User: How can a binder grip a largely helical surface where exposed aromatic rings lie among charged and polar side chains? The target is a bacterial GIY-YIG domain-containing protein, and the binder is a 74-residue minibinder.

Target: MNRKKELKEQYRQLKPEMGVFMIRSNRNNKCLIEGTLRLNATINRVKFQLDFGSYPNRELQKEWKEYGEANFTFRILENLEYEKDETKTDYSDELELLQMDWEERMAKQDFEFYMK

Starting design: MSEEEMKFLYEIVKDEFKRLLKIIRSGESSEEPEEEIKELSNEILDGVFEYYDLSKDEMKELVEFMTRKADEEQ

Predicted starting complex, target first:
């Protein structure tokens, strides 16, 4: 096994915290909610994309550029627990349902969502 | 970050990173430079964050390392 493959396998065997996080604007009632297998990595990636100007959500990207990072709050809303079956690695459906549940909760509190 | 980790990440994204540097520095011909810069940046970030959760300081360190590696290879 070459060194590159060894490093890939080493990292991918970690069990990062997964769940749902929110980005909310401090200037208005808009937010974005995302479920992910890698909470901390995804949050950091999103911040890099927003700082660089390449984040795909055009409305959020525009406000980030206009108002800056200090105008937004990142918050982990809920962790999703890993199941006991260690062979299960795909939690896409569970994360999507959890994300939709939180989106419904925030909509009931009159939040709006950043449109792509 | 260890030098070994940074070398691994560089090998994953070096073509995109070298192209990005050329567009930014020398104005190498690109018909849509702003769009190409965004695409390359996202490809680099996707490649990096597939393997490592990096802080802002670690990303800065990685970018500095990759810049030196790209310059040495010129």

Expert: It has to cover the rings while leaving the polar groups either a partner or access to water. All structures and binding outcomes here come from computation, not measurement.

User: Is the binder worse after changing Asn42 to Met, in its second helix?

Expert: Yes, it is predicted to bind worse than the start. Asn42 hydrogen-bonds to the target's Gln49 and Ser54, including the Ser54 backbone. Methionine lacks the amide for those bonds, which may be why this variant has no reliable placement.

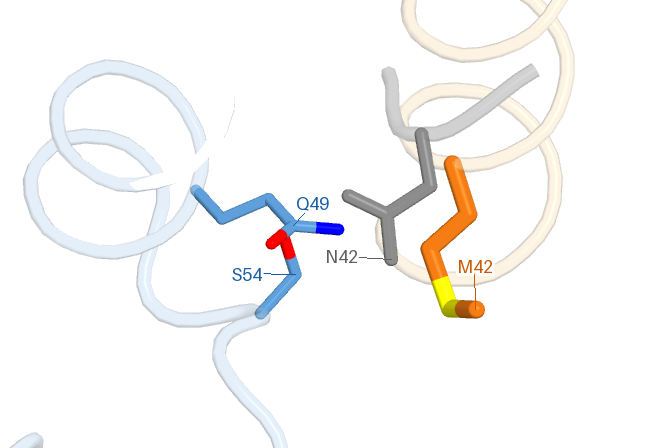
Asn42 to Met, with the old side chain gray, the new one orange, and target Gln49 and Ser54 blue. Throughout, dashed lines are the polar contacts of just the one model drawn; the discussion ignores those that don't recur across predictions.

User: Up, down, or flat: binding after Leu45 to Glu, a turn further along?

Expert: Down, in the prediction. Leu45 rests against target Phe48 and Gln49. The variant's position is uncertain, but burying a charge beside that ring is probably costly.

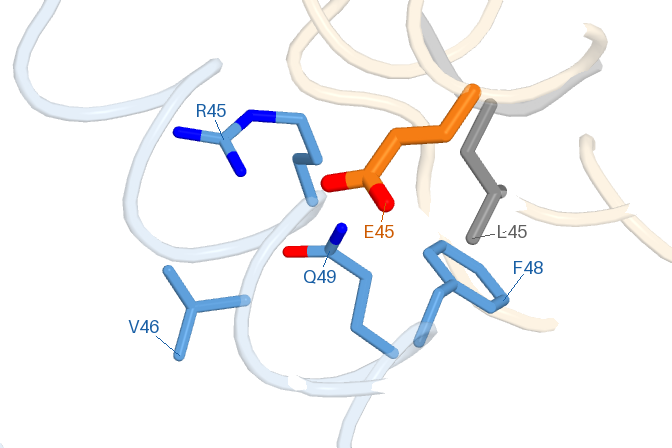
Leu45 to Glu, overlaid on the earlier pose, with target Arg45, Val46, Phe48 and Gln49.

User: How would Leu54 to Pro, in the loop after that helix, change the interaction?

Expert: It is predicted to strengthen it greatly, and this variant becomes the current lead. Leucine only grazes target Asn44 and Phe48, and proline only Phe48, so contacts don't explain the gain. Proline may stiffen the loop in a suitable shape.

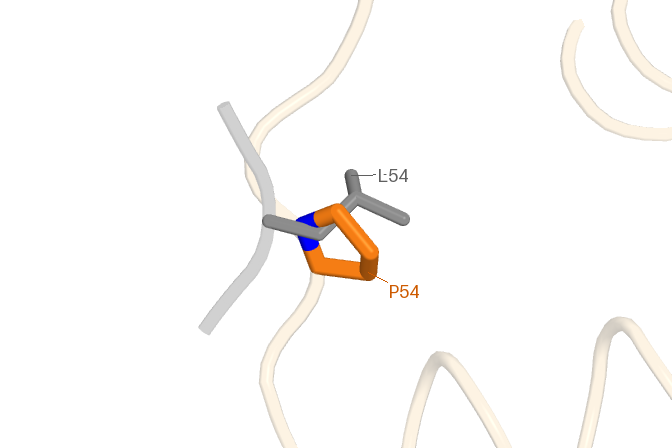
Leu54 to Pro, with no target residue near enough to draw.

User: Would Asp46 to Phe, in the second helix, make the binder better?

Expert: Probably, yes; modelled binding improves, and the replacement is kept. A salt bridge to target Arg45 gives way to packing against that arginine, which binder Leu45 now contacts too. Covering the arginine seems more useful than pairing with its charge.

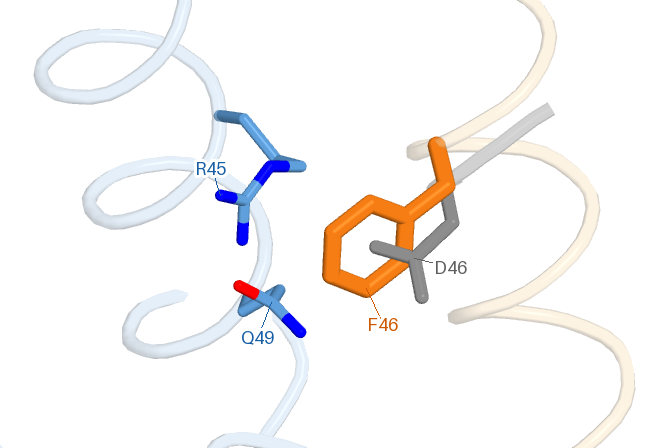
Asp46 to Phe, beside target Arg45 and Gln49.

User: Does Phe49 to Tyr, in the same helix, give a worse binder than the current lead?

Expert: Yes, predicted binding is weaker. Both rings meet target Ala41, Asn44 and Arg45, but tyrosine loses the packing with Phe48 and a backbone hydrogen bond to Arg38. Binder Asn42 and Leu45 also stop packing against target Gln49, and binder Lys56 against target Phe48. Accommodating the hydroxyl may shift the interface.

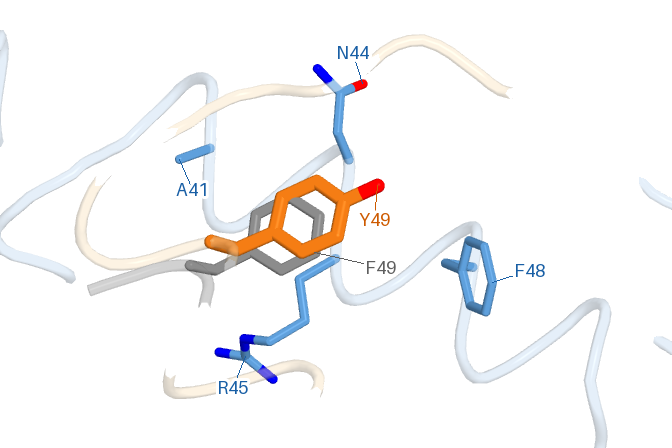
Phe49 to Tyr, among target Ala41, Asn44, Arg45 and Phe48.

User: Does binding go up, go down or stay flat with Ser55 to Met, in the loop?

Expert: Sharply down, by prediction, with no dependable bound arrangement. Ser55 only brushes target Phe48, so its contacts offer little explanation. The loop may need a small or polar residue here.

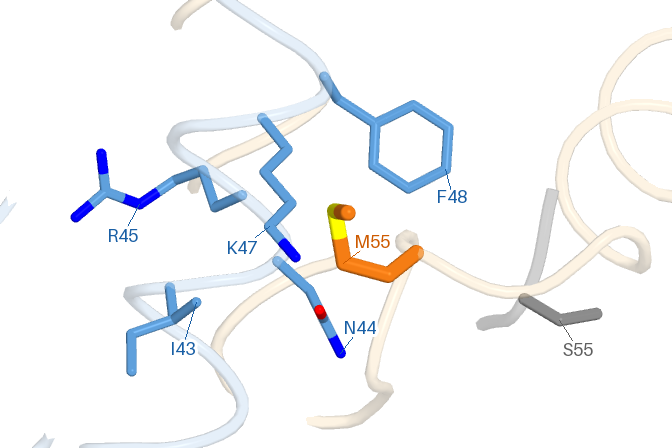
Ser55 to Met, overlaid on the earlier pose, with target Ile43, Asn44, Arg45, Lys47 and Phe48.

User: What would Asn42 to Gly do to the interaction?

Expert: It is expected to weaken it greatly, and the variant cannot be placed with confidence. Glycine has no side chain to bond or pack with target Gln49 and Ser54, and may loosen the helix. Together with methionine, it suggests that the amide matters.

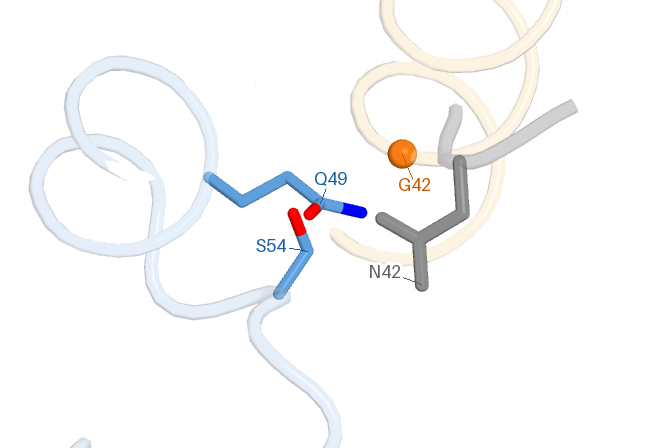
Asn42 to Gly, near target Gln49 and Ser54.

User: Would Leu45 to Tyr improve the binder?

Expert: Probably not; it looks far worse in the prediction, with no trustworthy pose. In the current lead, leucine nestles among target Arg45, Phe48 and Gln49, where a bulky, polar-tipped ring may not fit.

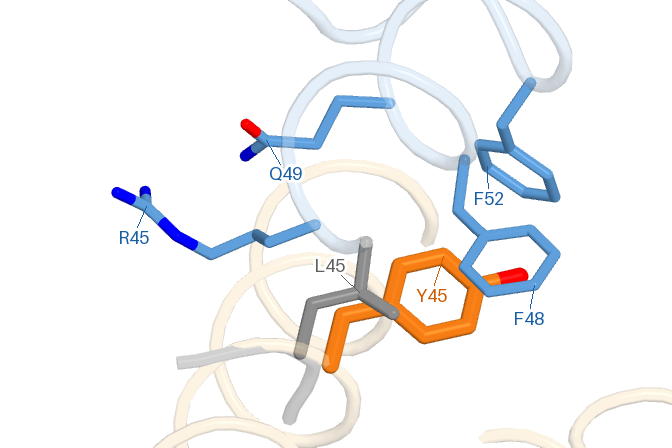
Leu45 to Tyr, with target Arg45, Phe48, Gln49 and Phe52.

User: Is the binder worse with Ile12 to Val, in its first helix?

Expert: No, it is predicted to bind about the same, so isoleucine stays. Ile12 lies against target Lys4 and Lys8, with a backbone hydrogen bond to Lys4. Valine merely skims Lys8, and binder Leu45 loses its packing with target Arg45. These contacts appear dispensable.

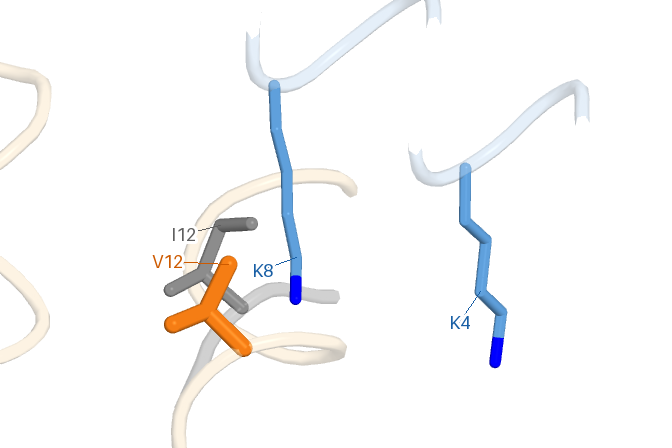
Ile12 to Val, beside target Lys4 and Lys8.

User: Up, down, or flat after Tyr51 to Ala, at the end of the second helix?

Expert: Flat, as computed, and the current lead stands. Tyrosine leans on target Lys8, Tyr11 and Arg12, whereas alanine hardly reaches the latter two. Binder Glu50 gains a backbone hydrogen bond to target Arg12, while binder Ile12 loses its own to target Lys4. The ring seems to add little overall.

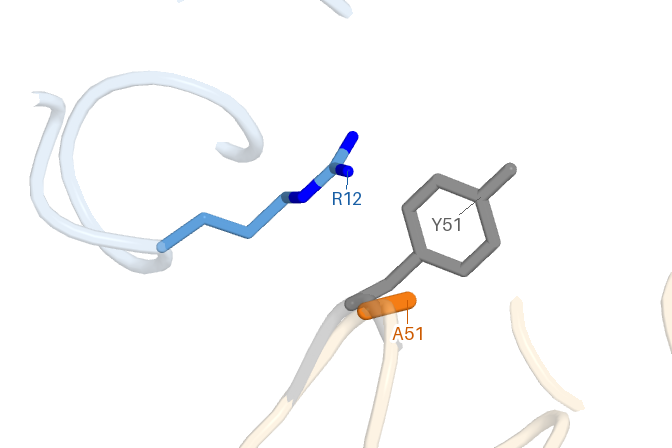
Tyr51 to Ala, with the old binder overlaid on the new pose, near target Arg12.

User: How would Leu45 to Arg affect the interaction?

Expert: It would weaken it severely, according to the prediction, leaving the pose unresolved. A long cation replaces leucine's nonpolar contact with the target's Arg45, Phe48 and Gln49. Repulsion may contribute, but glutamate and tyrosine also fare poorly, suggesting a need for compact hydrocarbon.

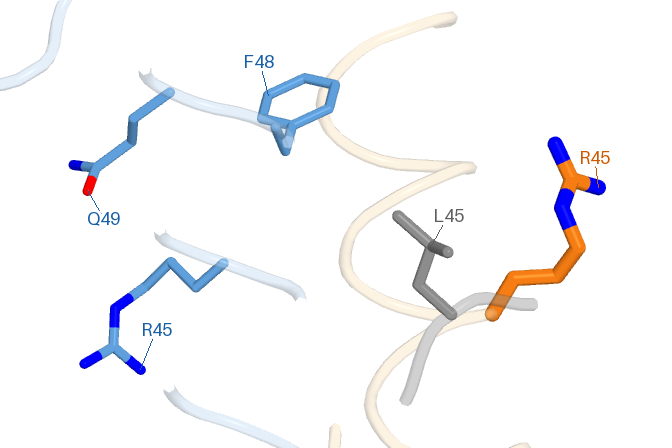
Binder Leu45 to Arg, facing target Arg45, Phe48 and Gln49.

User: Would Glu50 to Asp, late in the second helix, make a better binder?

Expert: Probably not; predicted binding is worse. Glutamate forms a salt bridge with target Arg12, while aspartate scarcely contacts Arg12 or Arg38. The charge is the same, but one less methylene probably leaves it short.

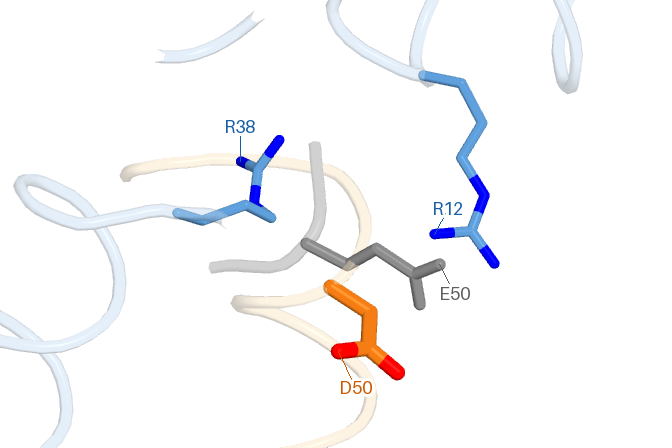
Glu50 to Asp, near target Arg12 and Arg38.

User: Is binding worse after Phe8 to Ala, in the first helix?

Expert: No, it is modelled as about the same, and phenylalanine stays. Alanine keeps the contact with target Leu7 but loses Tyr11. Binder Tyr51 picks up target Leu7, perhaps compensating, although binder Ile12 loses its bond to target Lys4 and its packing with Lys8, and binder Leu45 comes away from target Arg45.

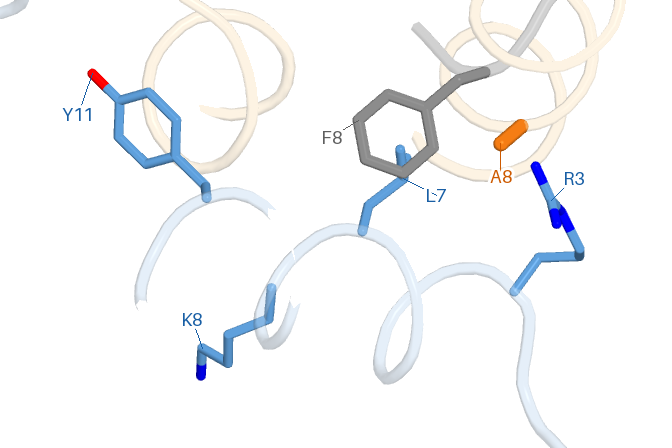
Phe8 to Ala, with target Arg3, Leu7, Lys8 and Tyr11.

User: Up, down, or flat: binding after Ser41 to Val, in the second helix?

Expert: Up, in the prediction, making this variant the current lead. Both residues sit against target Phe52, so no new partner explains the gain. Valine's methyl groups probably suit that ring better than a hydroxyl does.

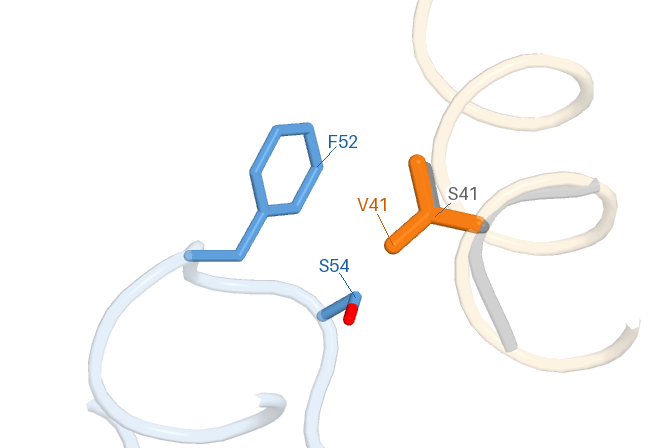
Ser41 to Val, beside target Phe52 and Ser54.

User: With Val41 in place, how would Glu50 to Asp change the interaction?

Expert: It is predicted to weaken it greatly, and no convincing pose emerges. Here Glu50 makes a backbone hydrogen bond to target Arg38 in place of the salt bridge. Aspartate could in principle make that bond too, so the contacts don't fully explain the preference for glutamate.

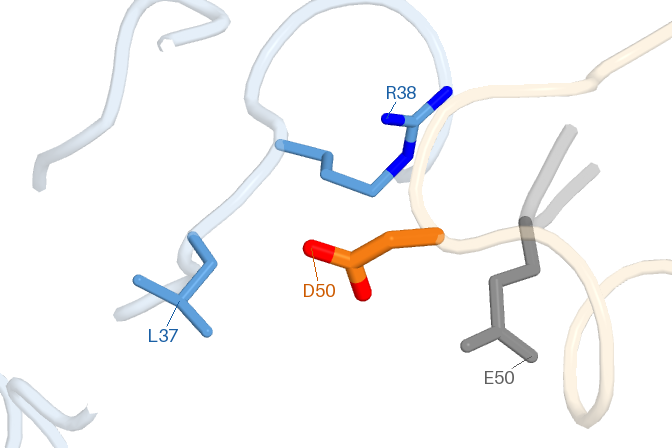
Glu50 to Asp, overlaid on the earlier pose, with target Leu37 and Arg38.

User: Would Phe8 to Leu make the binder better?

Expert: Probably not; computed binding looks unchanged, and the replacement is not kept. Leucine retains target Leu7 and Tyr11 but loses Lys8. Binder Ile12 trades target Lys8 for Leu7, binder Glu16 gains a salt bridge to target Lys4, and binder Tyr51 stops packing against target Arg12. This region seems to rearrange at little cost.

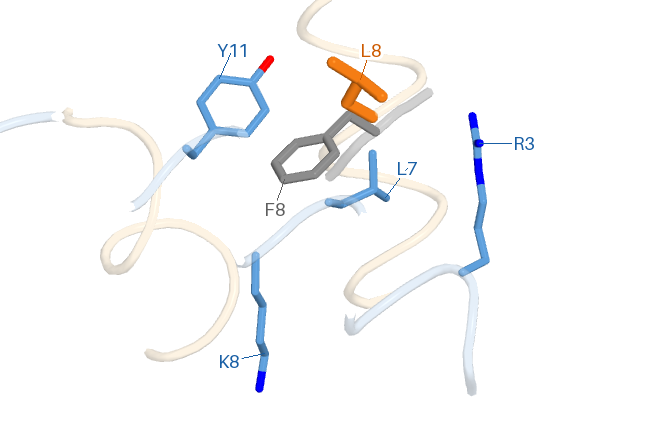
Phe8 to Leu, with target Arg3, Leu7, Lys8 and Tyr11.

User: Is the binder worse than the current lead after Val41 to His?

Expert: Yes, it is expected to bind worse. Histidine still contacts target Phe52 and adds a hydrogen bond to target Ser54, while binder Pro54 gains a backbone bond to target Asn44. Those gains don't explain a decline, but stripping water from the polar ring may cost more than they return.

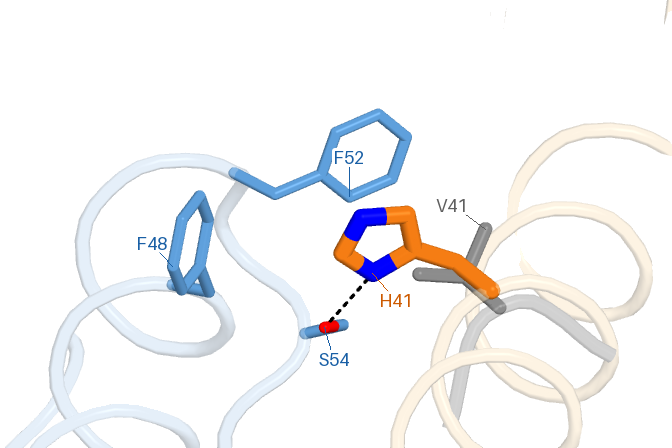
Val41 to His, with target Phe48, Phe52 and Ser54.

User: Which design comes out best overall?

Expert: The one combining Leu54 to Pro, Asp46 to Phe and Ser41 to Val. It is predicted to bind far better than the start, with a confidently modelled interface.

Its sequence: MSEEEMKFLYEIVKDEFKRLLKIIRSGESSEEPEEEIKELVNEILFGVFEYYDPSKDEMKELVEFMTRKADEEQ

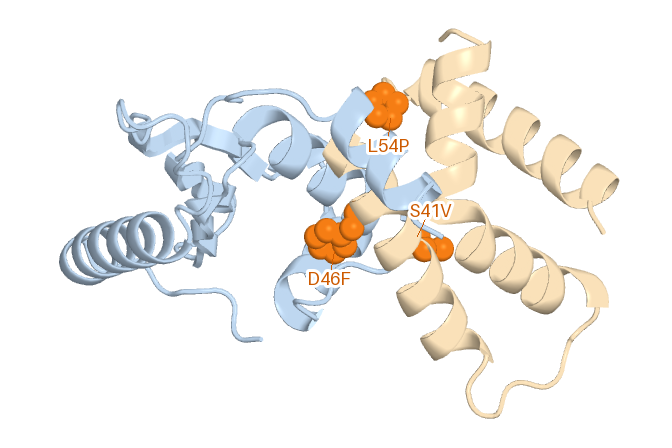
The whole final complex, with the target pale blue, the binder pale orange, and side chains that differ from the start as orange spheres.

User: What does this target want from a binder?

Expert: The predictions favor a nonpolar face on the binder's second helix: Val41 against target Phe52, Leu45 and Phe49 against target Phe48 and Arg45, and Phe46 over that same arginine. Alongside, they favor the amide of binder Asn42 for target Gln49 and Ser54, and glutamate at binder position 50. In the binder's loop they prefer Pro54 and Ser55, possibly for shape. Binder positions 8, 12 and 51 each tolerate smaller side chains.

They argue against charge or a large ring at binder position 45, removing the amide at 42, adding a hydroxyl at 49, shortening 50, methionine at 55, and polar residues at 41, even one that brings extra hydrogen bonds.